# Minibinder variants against a DUF1566 domain-containing protein

Target, DUF1566 domain-containing protein: MISDEIVKAIYASLPADEKLKLALYSDFGEEAPTVYDFIKSPAKESEEVNVTVQPVHIPGEVLTTDGVYYLYEDGTSEMFDYKKRNAPTKAVKRIGVVMGSHALAVNLEDYPEQPLTSQKDTTGYTGYISEYVDAVADWNGKANTEHIKSIGTGIELKDGEWIPSVAELYLIYLNKRSIDAAIELSGGSRIKDGWYWTSTERSATNAWYLSLNDGLYNWNPKATGSYYVRAVAAFH

Starting binder: LEEQKEDLEFAINFYKQTIVTLIIKIEELKKKLAAGDKDAKAQIAKYKEMLKNSIKALAKSTERYNAVLAKMAQ

A model of the two together, with the target as the first chain:
Amino acid sequence: MISDEIVKAIYASLPADEKLKLALYSDFGEEAPTVYDFIKSPAKESEEVNVTVQPVHIPGEVLTTDGVYYLYEDGTSEMFDYKKRNAPTKAVKRIGVVMGSHALAVNLEDYPEQPLTSQKDTTGYTGYISEYVDAVADWNGKANTEHIKSIGTGIELKDGEWIPSVAELYLIYLNKRSIDAAIELSGGSRIKDGWYWTSTERSATNAWYLSLNDGLYNWNPKATGSYYVRAVAAFH
Amino acid sequence: LEEQKEDLEFAINFYKQTIVTLIIKIEELKKKLAAGDKDAKAQIAKYKEMLKNSIKALAKSTERYNAVLAKMAQ
């Protein structure tokens, strides 16, 4: 809890944003200094690799250049430059995204809104993630999806596809503007500004979902909630 | 350890952005509530709970991150 005393002590160090200061003190009391520090820290910008087209790389050789890529049907790739809007030169299979040590291939279309599973989980699964802090660190979408299939799902995933975990979908969210542009140039459908299932399961009854509009995430019943899925695959 | 560090940095940034988003949404809803939108009160309460949870998660992620940095310095 944040006290008025703590909020006032931070006031002198704030820029002249009177509305923000008043909102912080009014709503958060003791927590306002923590919230203010996070707001005023330089935002870690999601880096879209946006310079000239980078060299096409062979799968498994280069995952060091952050960015968005056309992944072609013939197994080659080409970097997408958001400022230049370079068009694909071949038939595109998926849109790749690389950020740090993580790489994904994003499908060109959604699966329709539907429940994540056909029923609640009765398998005795031990992979639930109930805490917000642990969900955002879940990169195991492929393994999670195998469990979802074992529960039963109406989502007709193709071989090699999986439902992104919370962290995987958030990586997509951070790069959405560039990914959507590349998808549309490839003849696909942009990711909606709406709610999407993740493969991160919270409990027997609940799974996490994430908004591609604002990055907020929460949970709903996996068998009765209805959200989109943008499936992913390995970056090749 | 390097991948743990990177994933914790990702999570920390995630929570910072979530907190900012929630603050903005709560402030917008407060204006709607003052203008007579009765539904805004319940939405504010929901977002305040999410905000409190996100602040706790950020603090825990930061603690884990600092622990990883300490191990890397050994």

All structures and outcomes here are computed predictions, and real binding may differ.

1. For the D7N variant, binding to the target probably stayed about the same. Binder Asp7, in the first helix, hydrogen-bonded to target His102 and lay against Trp139. Asn kept both contacts and added a hydrogen bond to Trp139, but the binder shifted and its second helix lost contact with target Asp27, Val35 and Phe38. The starting binder remained the working design.

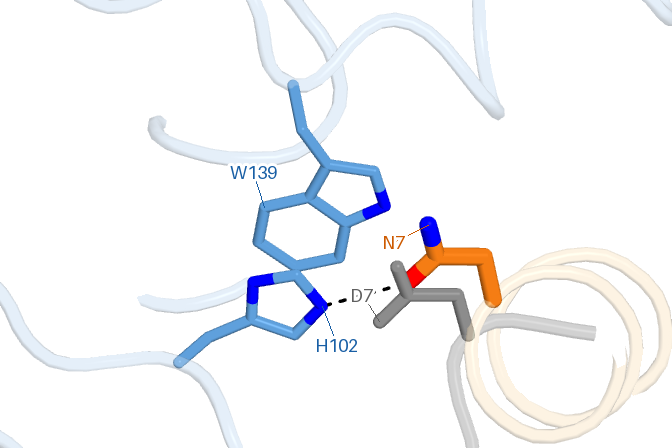
D7N beside target His102 and Trp139, with the old side chain gray, the new one orange and target residues blue. Only one of the repeated predictions is pictured each time, with dashes for its possible hydrogen bonds; only those that persist from model to model count as bonds in the text.

2. D7N/F10L/F14W/T21Y rendered the binder far less potent in the prediction and was dropped. No reliable pose emerged. Binder Phe10 had sat among target Trp139, Ala167, Tyr170, Leu171 and Leu174, Phe14 against Val136, Val166, Tyr170 and Tyr217, and Thr21 against Asp214 and Leu216. Resizing these side chains together may have spoiled a close hydrophobic fit.

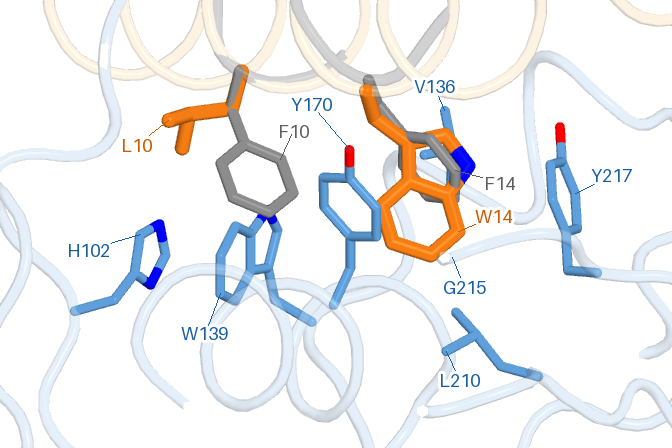
F14W and F10L laid onto the earlier pose, near target Val136, Trp139, Tyr170 and Tyr217.

3. Carrying E6R/E9N/A57Q/R64Q, the binder was predicted to be severely impaired and was set aside. Its placement was too uncertain to read new contacts. The changes reversed the charge of binder Glu6, which had hydrogen-bonded to target Ser101, and removed Arg64's salt bridge partner charge for target Asp134. They also enlarged binder Ala57 against target Val133, so several explanations were possible.

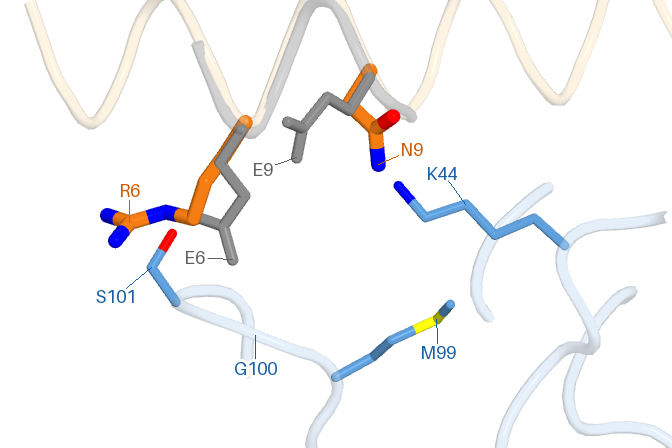
E6R and E9N laid onto the earlier pose, near target Lys44, Gly100 and Ser101.

4. Against the working design, the Q17R/K30E variant won on predicted affinity and replaced it. Binder Gln17 had hydrogen-bonded to target Tyr170, whereas the longer Arg lay against Leu174. Binder Glu30 gave up the lysine's salt bridge to target Asp27, and the pose shifted away from Asp27, Val35 and Phe38. These contacts did not clearly explain the gain, and neither change was tested alone.

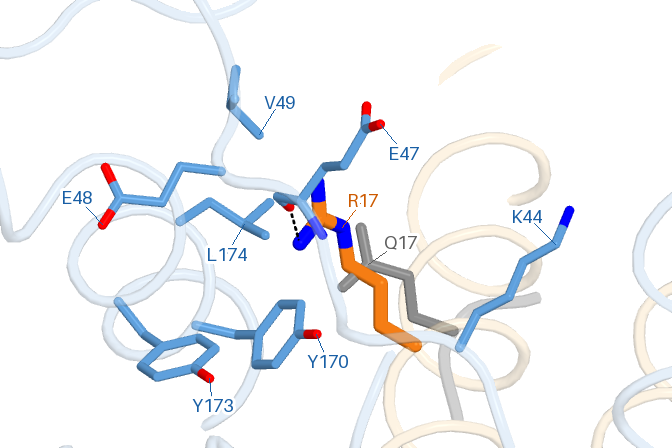
Q17R with target Tyr170, Tyr173 and Leu174.

5. With F14Y/K16M/A57E/S61R, binding probably deteriorated, and the variant was not kept. Binder Met16 found target Leu14, Leu20 and Leu24, but Tyr14 lost the phenylalanine's contact with target Val166, and Asp7 lost its hydrogen bond to target His102. Binder Glu57 still met target Val133, which Arg61 only grazed. Adding polar groups beside these valines may have outweighed the new packing.

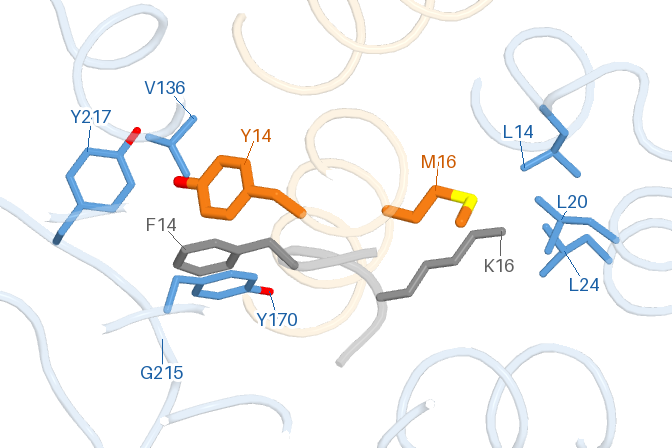
F14Y and K16M with target Leu14, Leu20, Leu24, Val136, Tyr170 and Tyr217.

6. Y15M made the modelled binder far more potent and gave the new working design. Binder Tyr15 had pressed against target Tyr132, Val133, Val136 and Tyr217, hydrogen-bonding to Tyr217 and to the backbone of Tyr132 and Val133. Met kept only the packing on Val136 and Tyr217, while a shift brought binder Met50 onto target Asn218. The bulky ring may have kept the helices from settling, despite its hydrogen bonds.

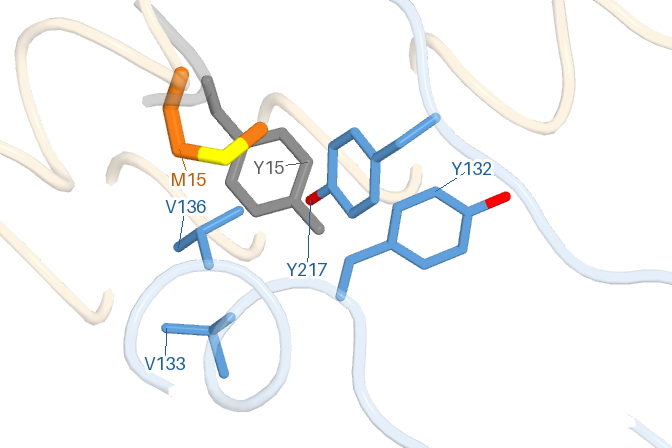
Y15M with target Tyr132, Val133, Val136 and Tyr217.

7. With K16F/I24K, the binder was essentially unchanged in predicted binding, and the working design stood. Neither original residue had a steady contact. Binder Phe16 reached target Leu14, Leu24 and Phe38, while Lys24 only brushed the target loop from Pro42 to Glu45. Binder Ile12, Ile19 and Ile23 also gained contacts near the target's N-terminus, with no evident benefit.

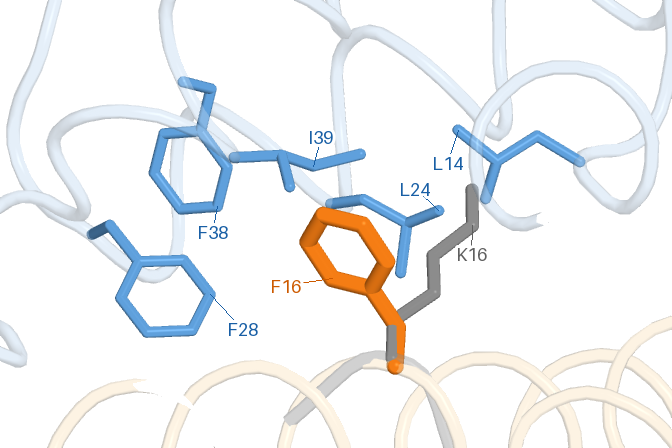
K16F with target Leu14, Leu24 and Phe38, the old binder laid onto the new pose.

8. The A11S/K16F variant roughly tied with the working design on computed affinity and was not adopted. Binder Ser11, like the alanine, barely reached target Val136. Phe16 again found a hydrophobic patch, here target Leu14, Leu24, Phe28 and Phe38, while binder Asp7 slipped off target Trp139. The extra packing again brought no net gain.

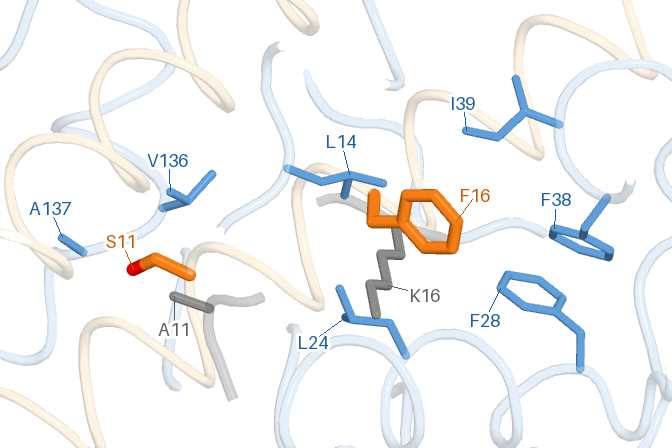
K16F and A11S with target Leu14, Leu24, Phe28, Phe38 and Val136.

9. For E3R/R17E/V20A/N53F, binding was expected to weaken, so the working design stayed. Binder Arg17 had by now both hydrogen-bonded to target Tyr170 and packed on Leu174, but Glu only skimmed Tyr170. Binder Ala20 lost the valine's contact with target Ile10. These losses plausibly outweighed a new hydrogen bond from binder Arg3 to target Ser101, while Phe53 simply retained the contact with target Tyr132.

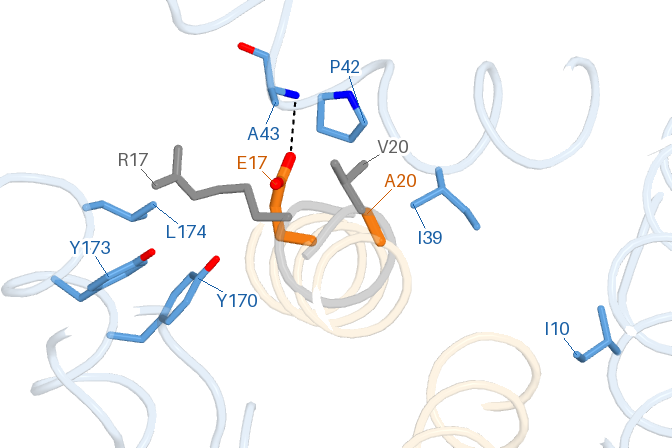
R17E and V20A with target Ile10, Tyr170 and Leu174.

10. V20I/M50V/N53L/R64L left the binder far less potent by prediction and was discarded. It had no dependable pose. The original residues had touched target Ile10, Asn218, Tyr132 and Asp134, respectively. Leu64 could not form the salt bridge to target Asp134, and the short, branched Val50 may not have reached target Asn218, but the cause was not isolated.

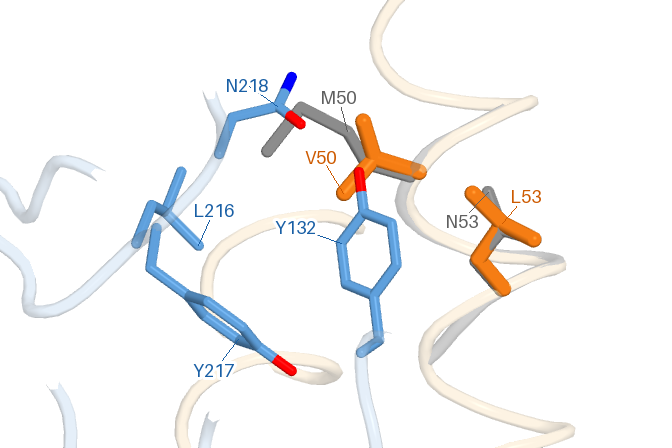
M50V and N53L laid onto the earlier pose, near target Tyr132 and Asn218.

11. Carrying D7N, now on the updated working design, the binder was about unchanged in modelled binding, and the change was not kept. Binder Asn7 preserved the contacts with target His102 and Trp139, and Phe10 regained target Leu174. The negative charge at this position again seemed dispensable.

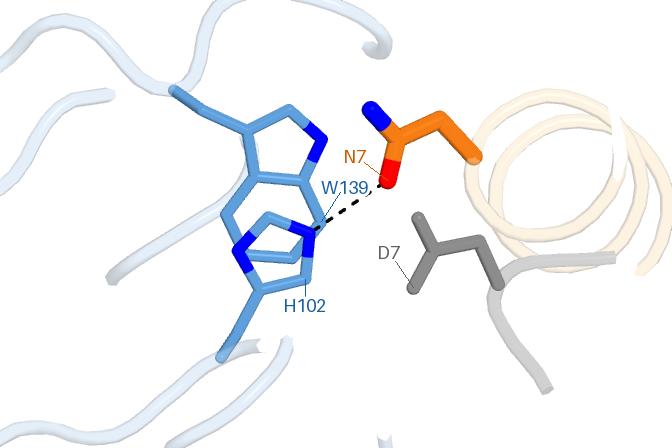
D7N with target His102 and Trp139.

12. Against the working design, L22M/M50I/L51A/Y65F lost heavily on predicted affinity and was rejected. Binder Met22 still packed on target Leu216, but Ile50 scarcely reached Asn218, and binder Ala57 came off target Tyr132. Ala51 lost a marginal contact with target Phe28, and position 65 had no steady contact either way. A branched residue at position 50 may again have seated the second helix poorly.

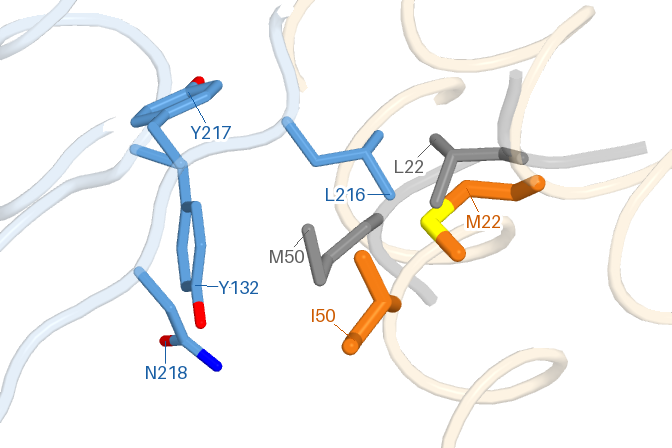
M50I and L22M with target Tyr132, Leu216 and Asn218.

13. For the E6L/F14Y/K52D/A59P variant, binding probably deteriorated sharply, and it went no further. Binder Leu6 touched target Gln54 but lost the glutamate's hydrogen bonds to Ser101. Binder Tyr14 gained a hydrogen bond to the target Gly215 backbone but again left Val166, and Phe10 came away from target Leu171. Binder Asp52 and Pro59 made no steady contacts, though proline may have distorted the second helix.

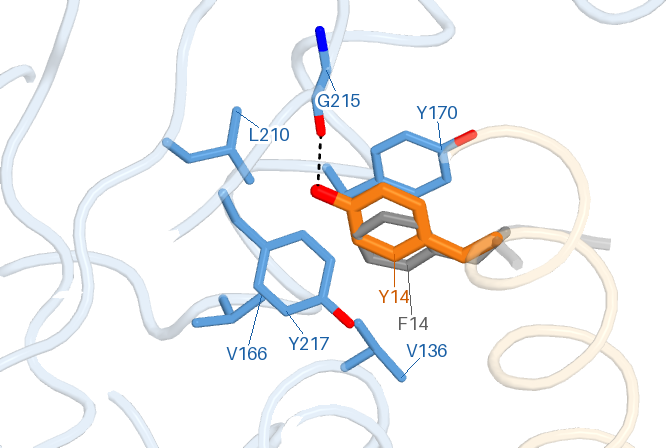
F14Y with target Val136, Val166, Tyr170, Gly215 and Tyr217.

14. D7N/M15S/K16F/I55L rendered the binder more potent in the prediction and became the working design. Binder Asn7 held target His102 and Trp139, while Ser15 shed the methionine's packing and only grazed Val136. Binder Phe16 met target Ile10, and position 55 moved from target Phe28 and Val35 to Ala9. Binder Phe10, Arg17 and Thr18 gained packing on target Leu174, Tyr170 and Tyr217, respectively. A smaller residue 15 may have let the helix settle further, though no single change could be credited.

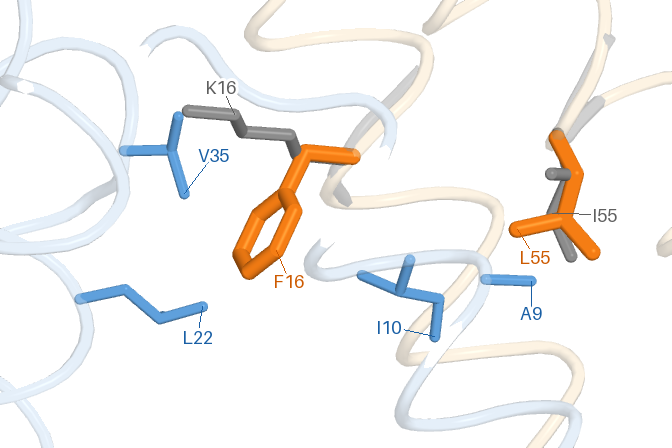
K16F and I55L with target Ala9, Ile10 and Val35, the old binder laid onto the new pose.

15. With K60R, predicted binding was about level with the working design, which was retained. Binder Arg60 lay against target Val133 as Lys had, suggesting that either long, basic side chain served. Binder Lys46 lost its hydrogen bond to target Tyr209 at no apparent cost.

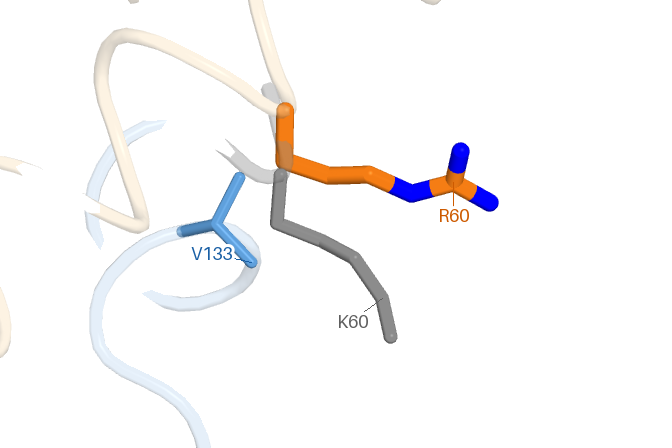
K60R with target Val133.

16. Against the working design, A57L lost by a wide margin on predicted affinity and was not kept. Binder Ala57 had fitted against target Tyr132 and Val133, whereas Leu touched Val133 and Val136. Binder Thr18, Lys46 and Met50 lost their contacts with target Tyr217, Tyr209 and Asn218. The larger side chain probably wedged the helices off this surface.

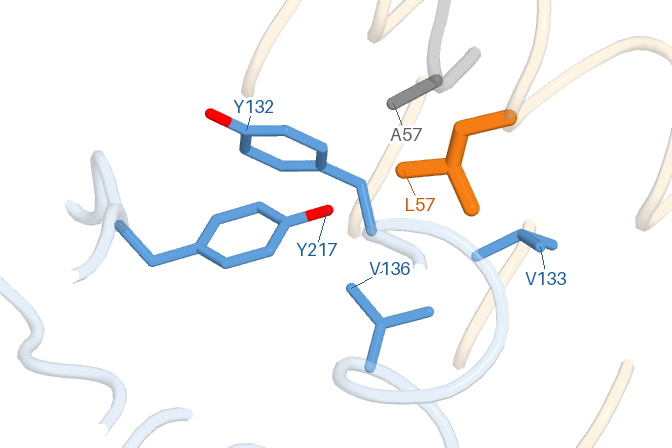
A57L with target Tyr132, Val133, Val136 and Tyr217.

The best design was variant 14, which carried D7N/Y15S/K16F/Q17R/K30E/I55L relative to the start and was predicted to bind far better, with a confidently modelled interface.

Final binder: LEEQKENLEFAINFSFRTIVTLIIKIEELEKKLAAGDKDAKAQIAKYKEMLKNSLKALAKSTERYNAVLAKMAQ

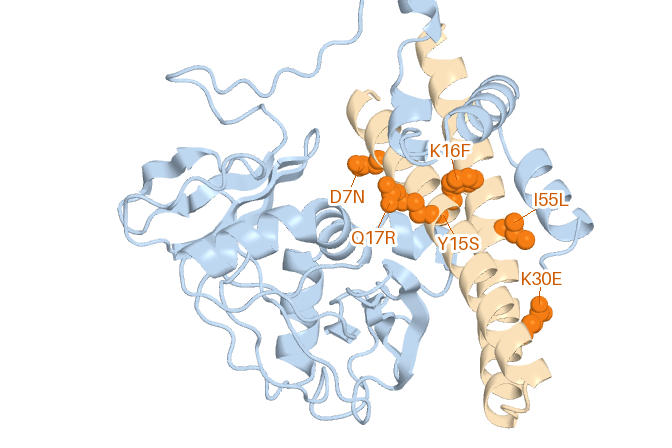
The final complex, with the target pale blue, the binder pale orange and side chains that differ from the start as orange spheres.

The predictions favored a hydrophobic core with binder Phe10 and Phe14 on the target surface formed by Val136, Trp139, Val166, Tyr170, Leu171 and Tyr217. Binder Arg17 flanked it on target Tyr170 and Leu174, Thr21 and Leu22 covered target Leu216, and Met50 reached target Asn218. At the polar edges, the best design paired binder Glu6 with target Ser101, Asn7 with His102, Lys25 with Asp214 and Arg64 with Asp134. Asp served equally at binder position 7, as did Arg for Lys at 60.

The clearest preference was for limited bulk beside target Tyr132, Val133 and Val136, with Ala at binder position 57 and Met or Ser at 15. Tyr15 and Leu57 were each disfavored on their own. Replacing binder Glu6, Phe14, Met50 or Arg64 also looked risky, though these were only changed in combinations. Extra hydrophobic contacts from binder position 16 did not by themselves appear to raise predicted affinity.